# Tuning a minibinder against a MazG-like domain

The target is an NTP pyrophosphohydrolase MazG-like domain-containing protein from Hyphomicrobiales. The binding site runs along a helical stretch, roughly Asp29 to Arg48, and takes in flanking loops that carry Arg25, Asp27, Arg52 and Arg54.

Target sequence: MATITELTERVEQVSALYAERCDIRRDADWYLLKLQEEAGELVAEHLRSSGRGRVGERPEAALRAALEDEAADLLAQVLLFCRHNQIDVEAALERKWFAHLKRLDIAR

Starting minibinder, 69 residues: GFTFELNLSKEEARQLRDFWSAGYRAVAIAAKNPANADKTLKADGERLSLEEYLEYSRAFIDELERLIQ

This is the structural model for those sequences.
Amino acid sequence: MATITELTERVEQVSALYAERCDIRRDADWYLLKLQEEAGELVAEHLRSSGRGRVGERPEAALRAALEDEAADLLAQVLLFCRHNQIDVEAALERKWFAHLKRLDIAR
Amino acid sequence: GFTFELNLSKEEARQLRDFWSAGYRAVAIAAKNPANADKTLKADGERLSLEEYLEYSRAFIDELERLIQ
Repeated sequence: MATITELTERVEQVSALYAERCDIRRDADWYLLKLQEEAGELVAEHLRSSGRGRVGERPEAALRAALEDEAADLLAQVLLFCRHNQIDVEAALERKWFAHLKRLDIAR
Repeated sequence: GFTFELNLSKEEARQLRDFWSAGYRAVAIAAKNPANADKTLKADGERLSLEEYLEYSRAFIDELERLIQ
């Protein structure tokens, strides 16, 4: 099972190569704007896959694949944003989310 | 111009309007910085300048607001 660090390193390798080939400056605003782009694209594919947007003649399997691709794109950009800003994602999840698991045990 | 065919409940339209409005504001701030003049964003299969993306986003928000009414 890949760790968050391992996924981030692999995503970074691809993003850096793409940025070099396309002459993209990955400055602070670039990471922010890419998050908006990928979130918007995921929304569009969700609307299509749930019958709330125009699907055209795309088969259900193609709509599903497109949804999965945009989810991966958004996750990749979140990992890149966190890497750029030196955010320890696992520590943040522990504080903000996983701490609540102890509350669920107590509520028993 | 941009056109949309959306089949959303009023509550879904409100949630999406709120989400997109936050993104719109973020892009609008970034667009004021001249260092970003050459940046583009993909929307609905097209790569748009920041100005074009703001026009797209405004049109989308306007349609969501129409559905909420």

All structures and outcomes here are computed predictions, untested by experiment. Each candidate is built from, and compared with, the best so far, called the working design.

## 1. L50Y

Binder Leu50, in the second helix, rests against target Leu33. Is L50Y a predicted upgrade?

No, a downgrade. Tyrosine still meets target Leu33, but binder Val27 loses target Gln36. The larger ring may disturb neighboring packing.

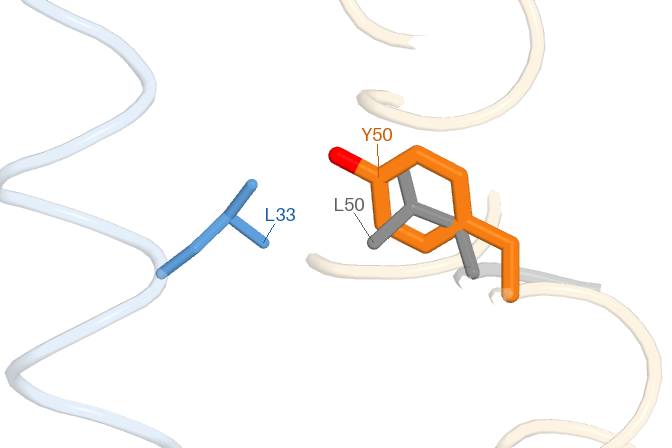
L50Y beside target Leu33, with the old side chain gray, the new one orange and target residues blue. Dashes in these pictures mark polar contacts in a single prediction; the text follows the consensus of the predictions, so the two can differ.

## 2. L41K

Binder Leu41, on the first strand, also touches target Leu33. What is the expected effect of L41K on binding?

It is expected to diminish binding sharply. No reliable bound arrangement emerges, plausibly because a charge suits this hydrophobic patch poorly.

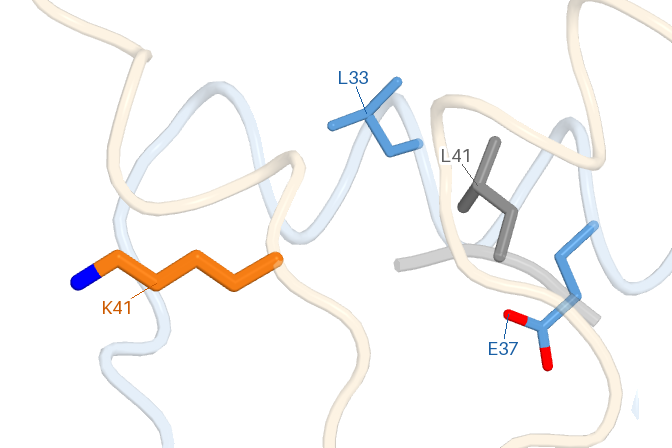
L41K, overlaid on the earlier design's pose, with target Leu33 and Glu37.

## 3. A30L

Binder Ala30, in the first helix, contacts target Leu33. What verdict describes the predicted consequence of A30L?

Improvement. Leucine reaches target Asp29, Leu32 and Leu33, probably filling space that alanine leaves empty. Binder Asn33 gains a hydrogen bond to target Asp29, though binder Leu16 loosens from target Val43. A30L joins the working design.

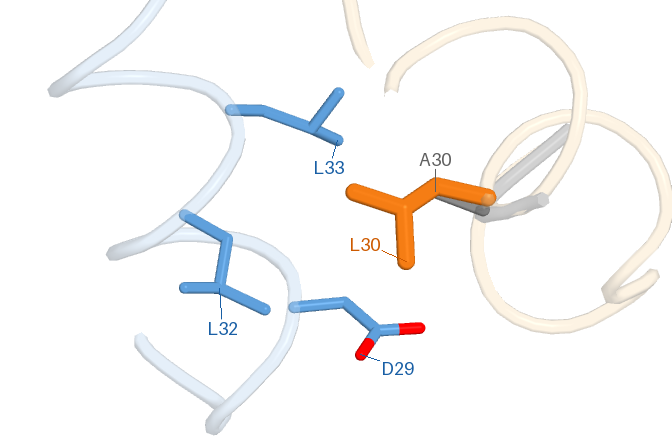
A30L with target Asp29, Leu32 and Leu33.

## 4. G23L

Binder Gly23, in the first helix, only grazes target Gln36. Does G23L upgrade the predicted binding?

No, it is a downgrade. Leucine lies against target Gln36, with a backbone hydrogen bond, but binder Asn7, Val27 and Leu30 each lose packing. Its branched bulk may shift the helix.

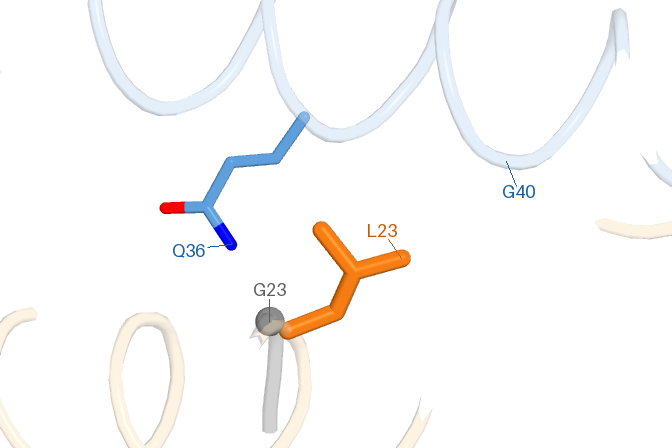
G23L with target Gln36 and Gly40.

## 5. G23R

The same binder glycine offers target Gln36 no side chain. In brief, what should G23R do to binding?

It is expected to enhance binding. Arginine packs along target Gln36 and hydrogen-bonds to both its side chain and backbone. A flexible chain with a polar tip seems to suit this spot, and the working design takes G23R.

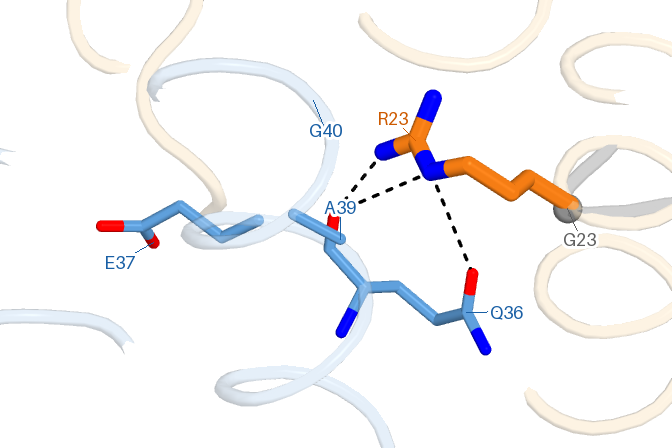
G23R with target Gln36, Glu37, Ala39 and Gly40.

## 6. E12Y

Binder Glu12, in the first helix, forms a salt bridge with target Arg52. What is predicted for E12Y?

Decline. Tyrosine leans on target Arg52 but cannot balance its charge, the likely cost. Binder Asn7 also loses packing there, and binder Lys39 leaves target Trp30.

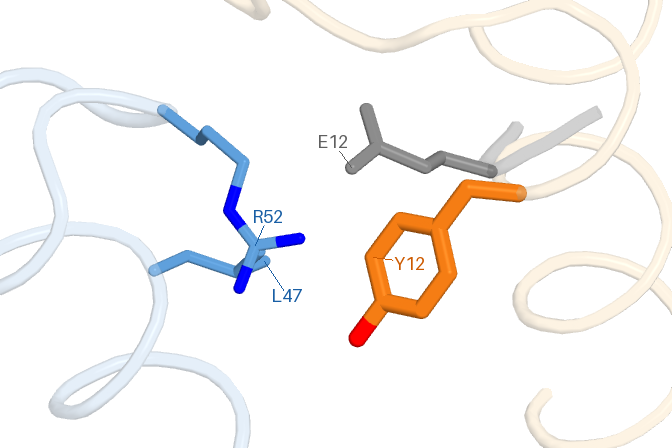
E12Y with target Leu47 and Arg52.

## 7. R47E

Binder Arg47, on the second strand, pairs with target Glu37 but sits near the like-charged target Lys34. Is R47E a modelled upgrade?

No, more of a sidegrade. Glutamate finds no lasting partner, so losing an attraction and a repulsion may cancel out. The working design keeps arginine.

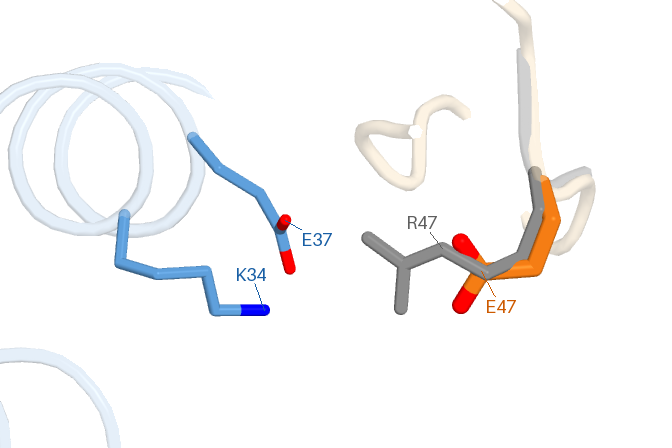
R47E with target Lys34 and Glu37.

## 8. A28S, A35D and A43V

In the binder, helical Ala28 has no stable target contact, loop Ala35 hydrogen-bonds through its backbone to target Arg25, and strand Ala43 brushes target Glu41. How should A28S, A35D and A43V together affect binding?

They are expected to diminish it. All three positions keep their roles, while binder Phe19 gains packing on target Ala39 and Gly40 and binder Trp20 loses target Val43. These shifts offer no clear explanation.

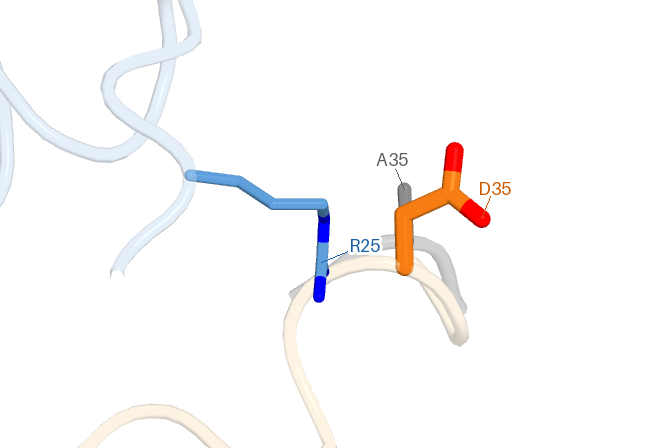
A35D with target Arg25.

## 9. K39P

Binder Lys39, in a loop, forms a salt bridge with target Asp27 and lies across target Trp30 and Leu33, near the like-charged target Arg25. Which word sums up the prediction for K39P?

Decline, and a steep one. Proline retains only target Leu33, and binder Asp44 loses its backbone hydrogen bond to target Glu41. Lysine's charge and reach both probably matter, and proline may also distort the loop.

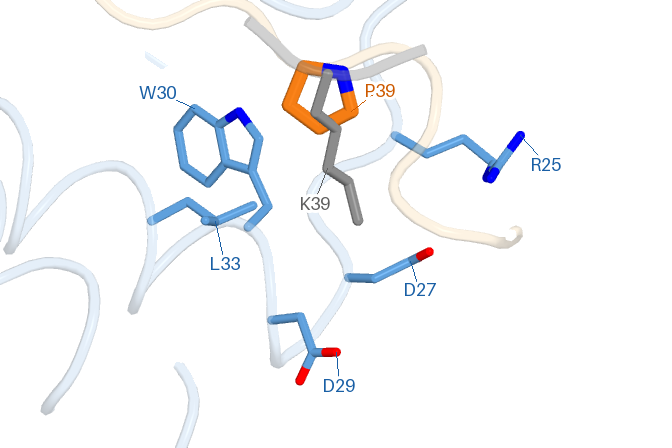
K39P with target Arg25, Asp27, Trp30 and Leu33.

## 10. L16M, R23M and K39V

Binder Leu16 skims target Val43 and Leu47 from the first helix, while binder Arg23 holds target Gln36 and binder Lys39 spans target Asp27, Trp30 and Leu33. Is combining L16M, R23M and K39V a predicted upgrade?

No, a major downgrade. The candidate has no dependable docked position. Removing two polar anchors is a plausible cause, though no single mutation can be blamed.

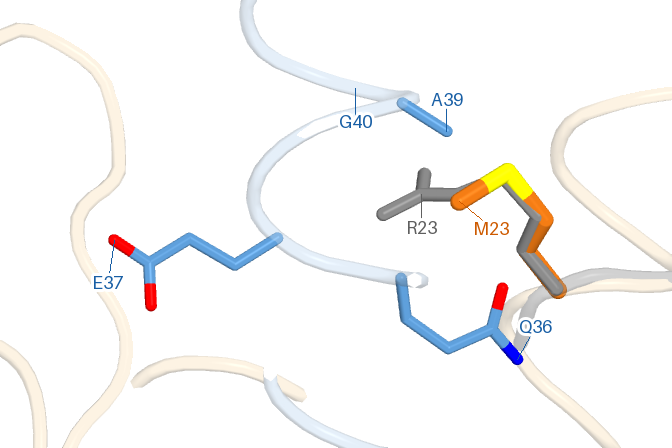
R23M with target Gln36, Glu37, Ala39 and Gly40.

## 11. E5Q

Binder Glu5, in the opening loop, touches target Arg54 and shares a backbone-to-backbone hydrogen bond with it. What effect is expected from E5Q?

Essentially none. Glutamine keeps both contacts, suggesting the charge is dispensable. Binder Lys39 slips off target Trp30 at no evident cost, and the working design stays unchanged.

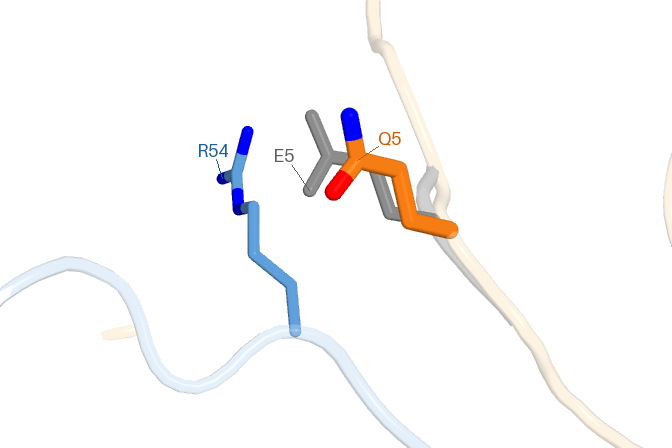
E5Q with target Arg54.

## 12. L6W, N7T and K39M

In the binder's opening loop, Leu6 grazes target Arg52, while Asn7 packs against it and hydrogen-bonds to the backbones of target Gly51 and Arg52. Binder Lys39 links target Asp27, Trp30 and Leu33. What word fits the prediction for L6W, N7T and K39M?

Decline, by a wide margin. Tryptophan reaches target Ala44, Leu47, Arg48 and Gly53, but threonine drops the bond to target Gly51 and methionine loses the salt bridge to target Asp27. Those polar losses may outweigh the added packing.

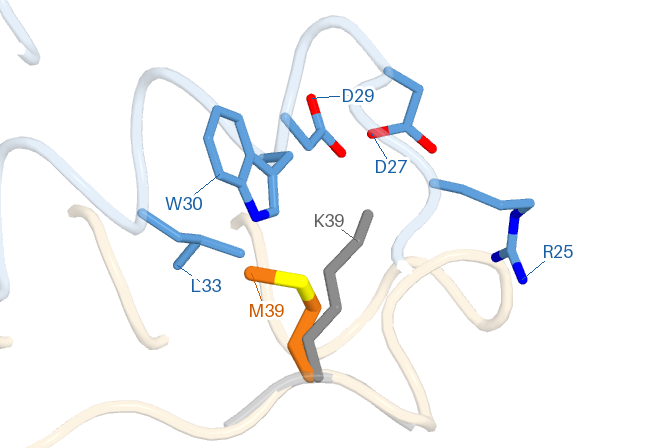
K39M with target Arg25, Asp27, Trp30 and Leu33.

## 13. F19L, A26T and L30W

Along the binder's first helix, Phe19 rests on target Val43, Ala26 brushes target Gln36, and Leu30 covers target Asp29, Leu32 and Leu33. Do F19L, A26T and L30W make a predicted upgrade?

No, a large downgrade. Leu19 hardly reaches target Val43, Thr26 adds nothing, and the tryptophan trades target Asp29 for Gln36. Binder Trp20 and Leu50 also lose packing, suggesting that the resized side chains collectively fit less well.

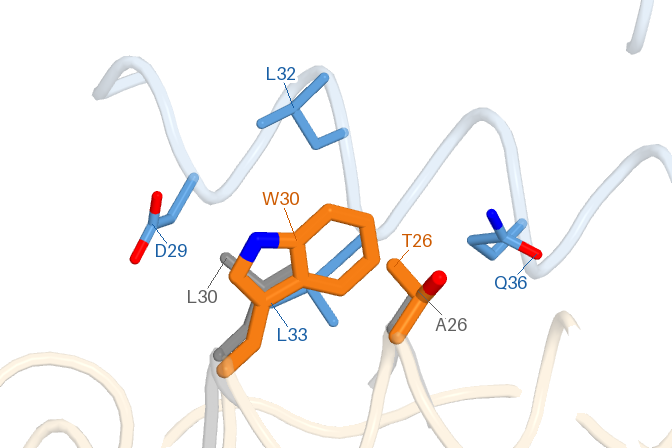
L30W and A26T with target Asp29, Leu32, Leu33 and Gln36.

## 14. E5D, E12T and R47E

Binder Glu5 hydrogen-bonds to target Arg54, while binder Glu12 and Arg47 form salt bridges with target Arg52 and Glu37. What should E5D, E12T and R47E do to binding?

They are expected to diminish it greatly. All three links disappear, and binder Lys39 leaves target Trp30 and Leu33. Since R47E alone is neutral, the other two mutations, or the combination, are likelier causes.

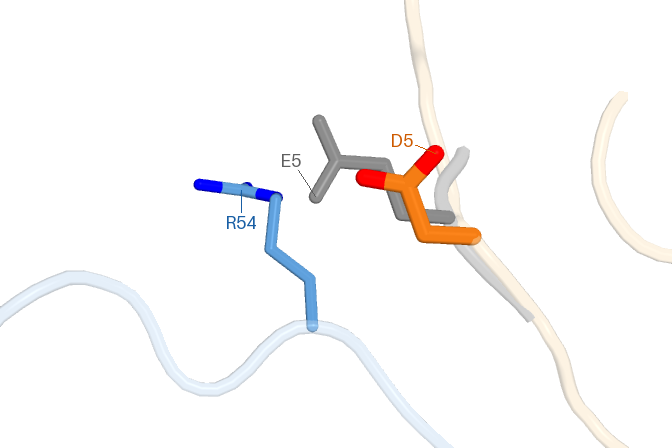
E5D with target Arg54.

## 15. A35D, A43V and S57M

Binder Ala35 bonds through its backbone to target Arg25, binder Ala43 skims target Glu41, and binder Ser57, in the second helix, has no persistent target contact. What is predicted for A35D, A43V and S57M?

Improvement. Asp35 keeps the backbone bond, Val43 now packs against target Glu41, and Met57 stays off the interface, while binder Arg47 loses its salt bridge. Candidate 8 shares two of these mutations yet fares worse, so context seems to matter and credit cannot be assigned. All three enter the working design.

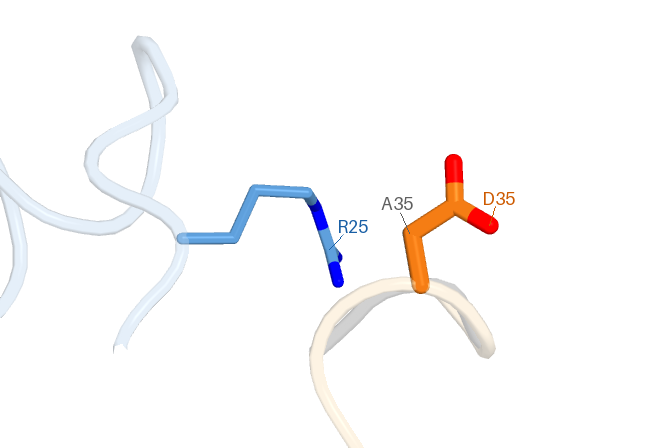
A35D beside target Arg25.

## 16. R23G

Binder Arg23 packs against and hydrogen-bonds to target Gln36. Is R23G a predicted upgrade?

No, a severe downgrade. Glycine scarcely touches target Gln36, and binder Asp44 comes near the like-charged target Glu41. Binder Arg47 regains its salt bridge, apparently too little to replace the lost anchor.

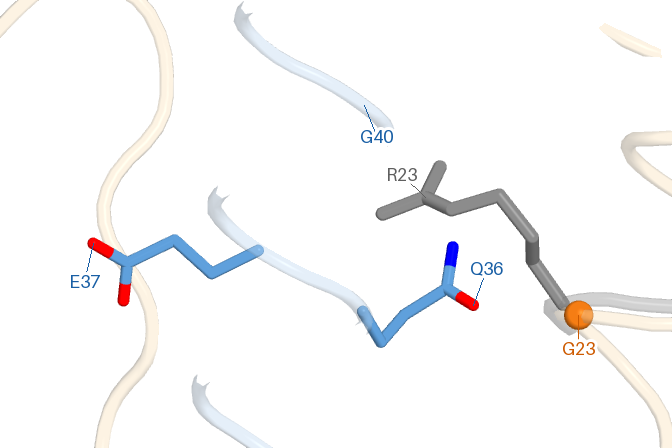
R23G with target Gln36, Glu37 and Gly40.

## 17. E12Q

Binder Glu12 pairs with target Arg52. What is the expected effect of E12Q?

It is expected to diminish binding. Glutamine, similar in size but neutral, makes only glancing contact with target Arg52. As with tyrosine and threonine here, the salt bridge is lost, pointing to charge as the key property.

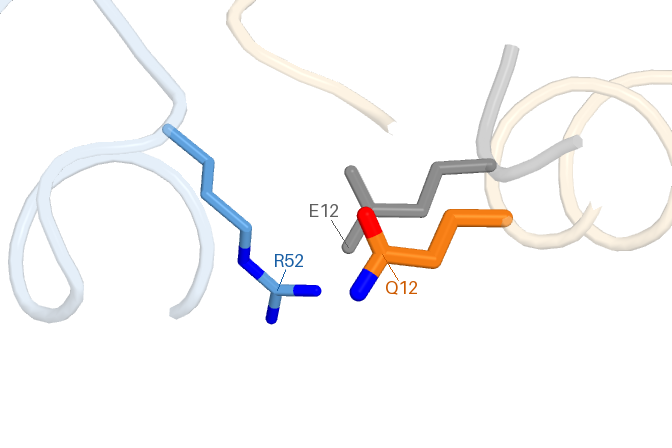
E12Q with target Arg52.

## 18. E5Y, R23S and V27Q

Binder Glu5 touches target Arg54, binder Arg23 grips target Gln36, and binder Val27, in the first helix, contacts target Leu33 and Gln36. What word describes the prediction for E5Y, R23S and V27Q?

Decline, a large one. Tyrosine keeps its contact, but serine barely reaches target Gln36 and the new glutamine loses target Leu33. Both losses could contribute.

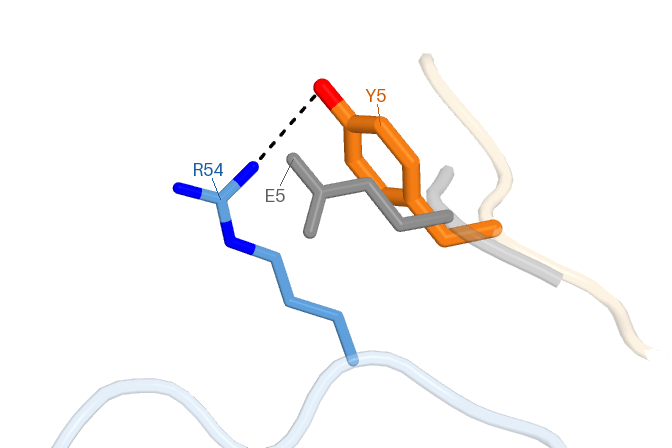
E5Y with target Arg54.

## What this target wants

Candidate 15 is the best overall. It carries G23R, A30L, A35D, A43V and S57M, has a confidently modelled interface, and is predicted to bind far better than the starting design.

Final sequence: GFTFELNLSKEEARQLRDFWSARYRAVAILAKNPDNADKTLKVDGERLSLEEYLEYMRAFIDELERLIQ

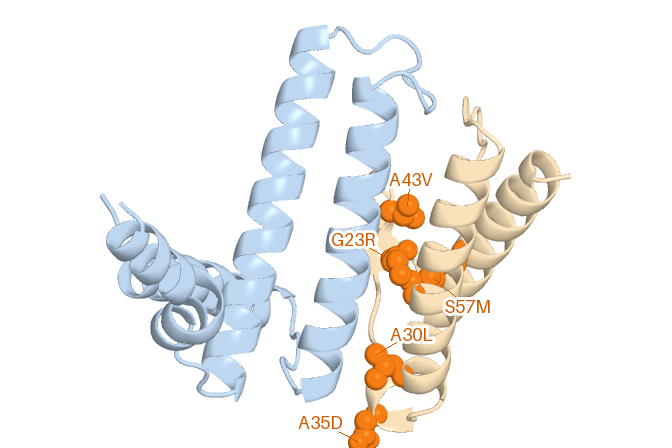
The final complex, with the target pale blue, the binder pale orange and side chains that differ from the start as orange spheres.

The predictions favor moderately sized hydrophobic side chains around target Leu33: valine at binder position 27 and leucines at 30, 41 and 50. Binder Phe19 and Trp20 cover target Val43, though neither is tested alone.

They also favor three polar anchors: binder Arg23 hydrogen-bonding to target Gln36, binder Glu12 paired with target Arg52, and binder Lys39 reaching target Asp27 while packing on target Trp30 and Leu33. Binder positions 5 and 47 tolerate the single mutations tried.

The predictions disfavor a charge at binder position 41, tyrosine at 50, glycine or leucine at 23, and neutral residues at 12 or 39. Extra packing appears to help when it leaves the existing anchors intact.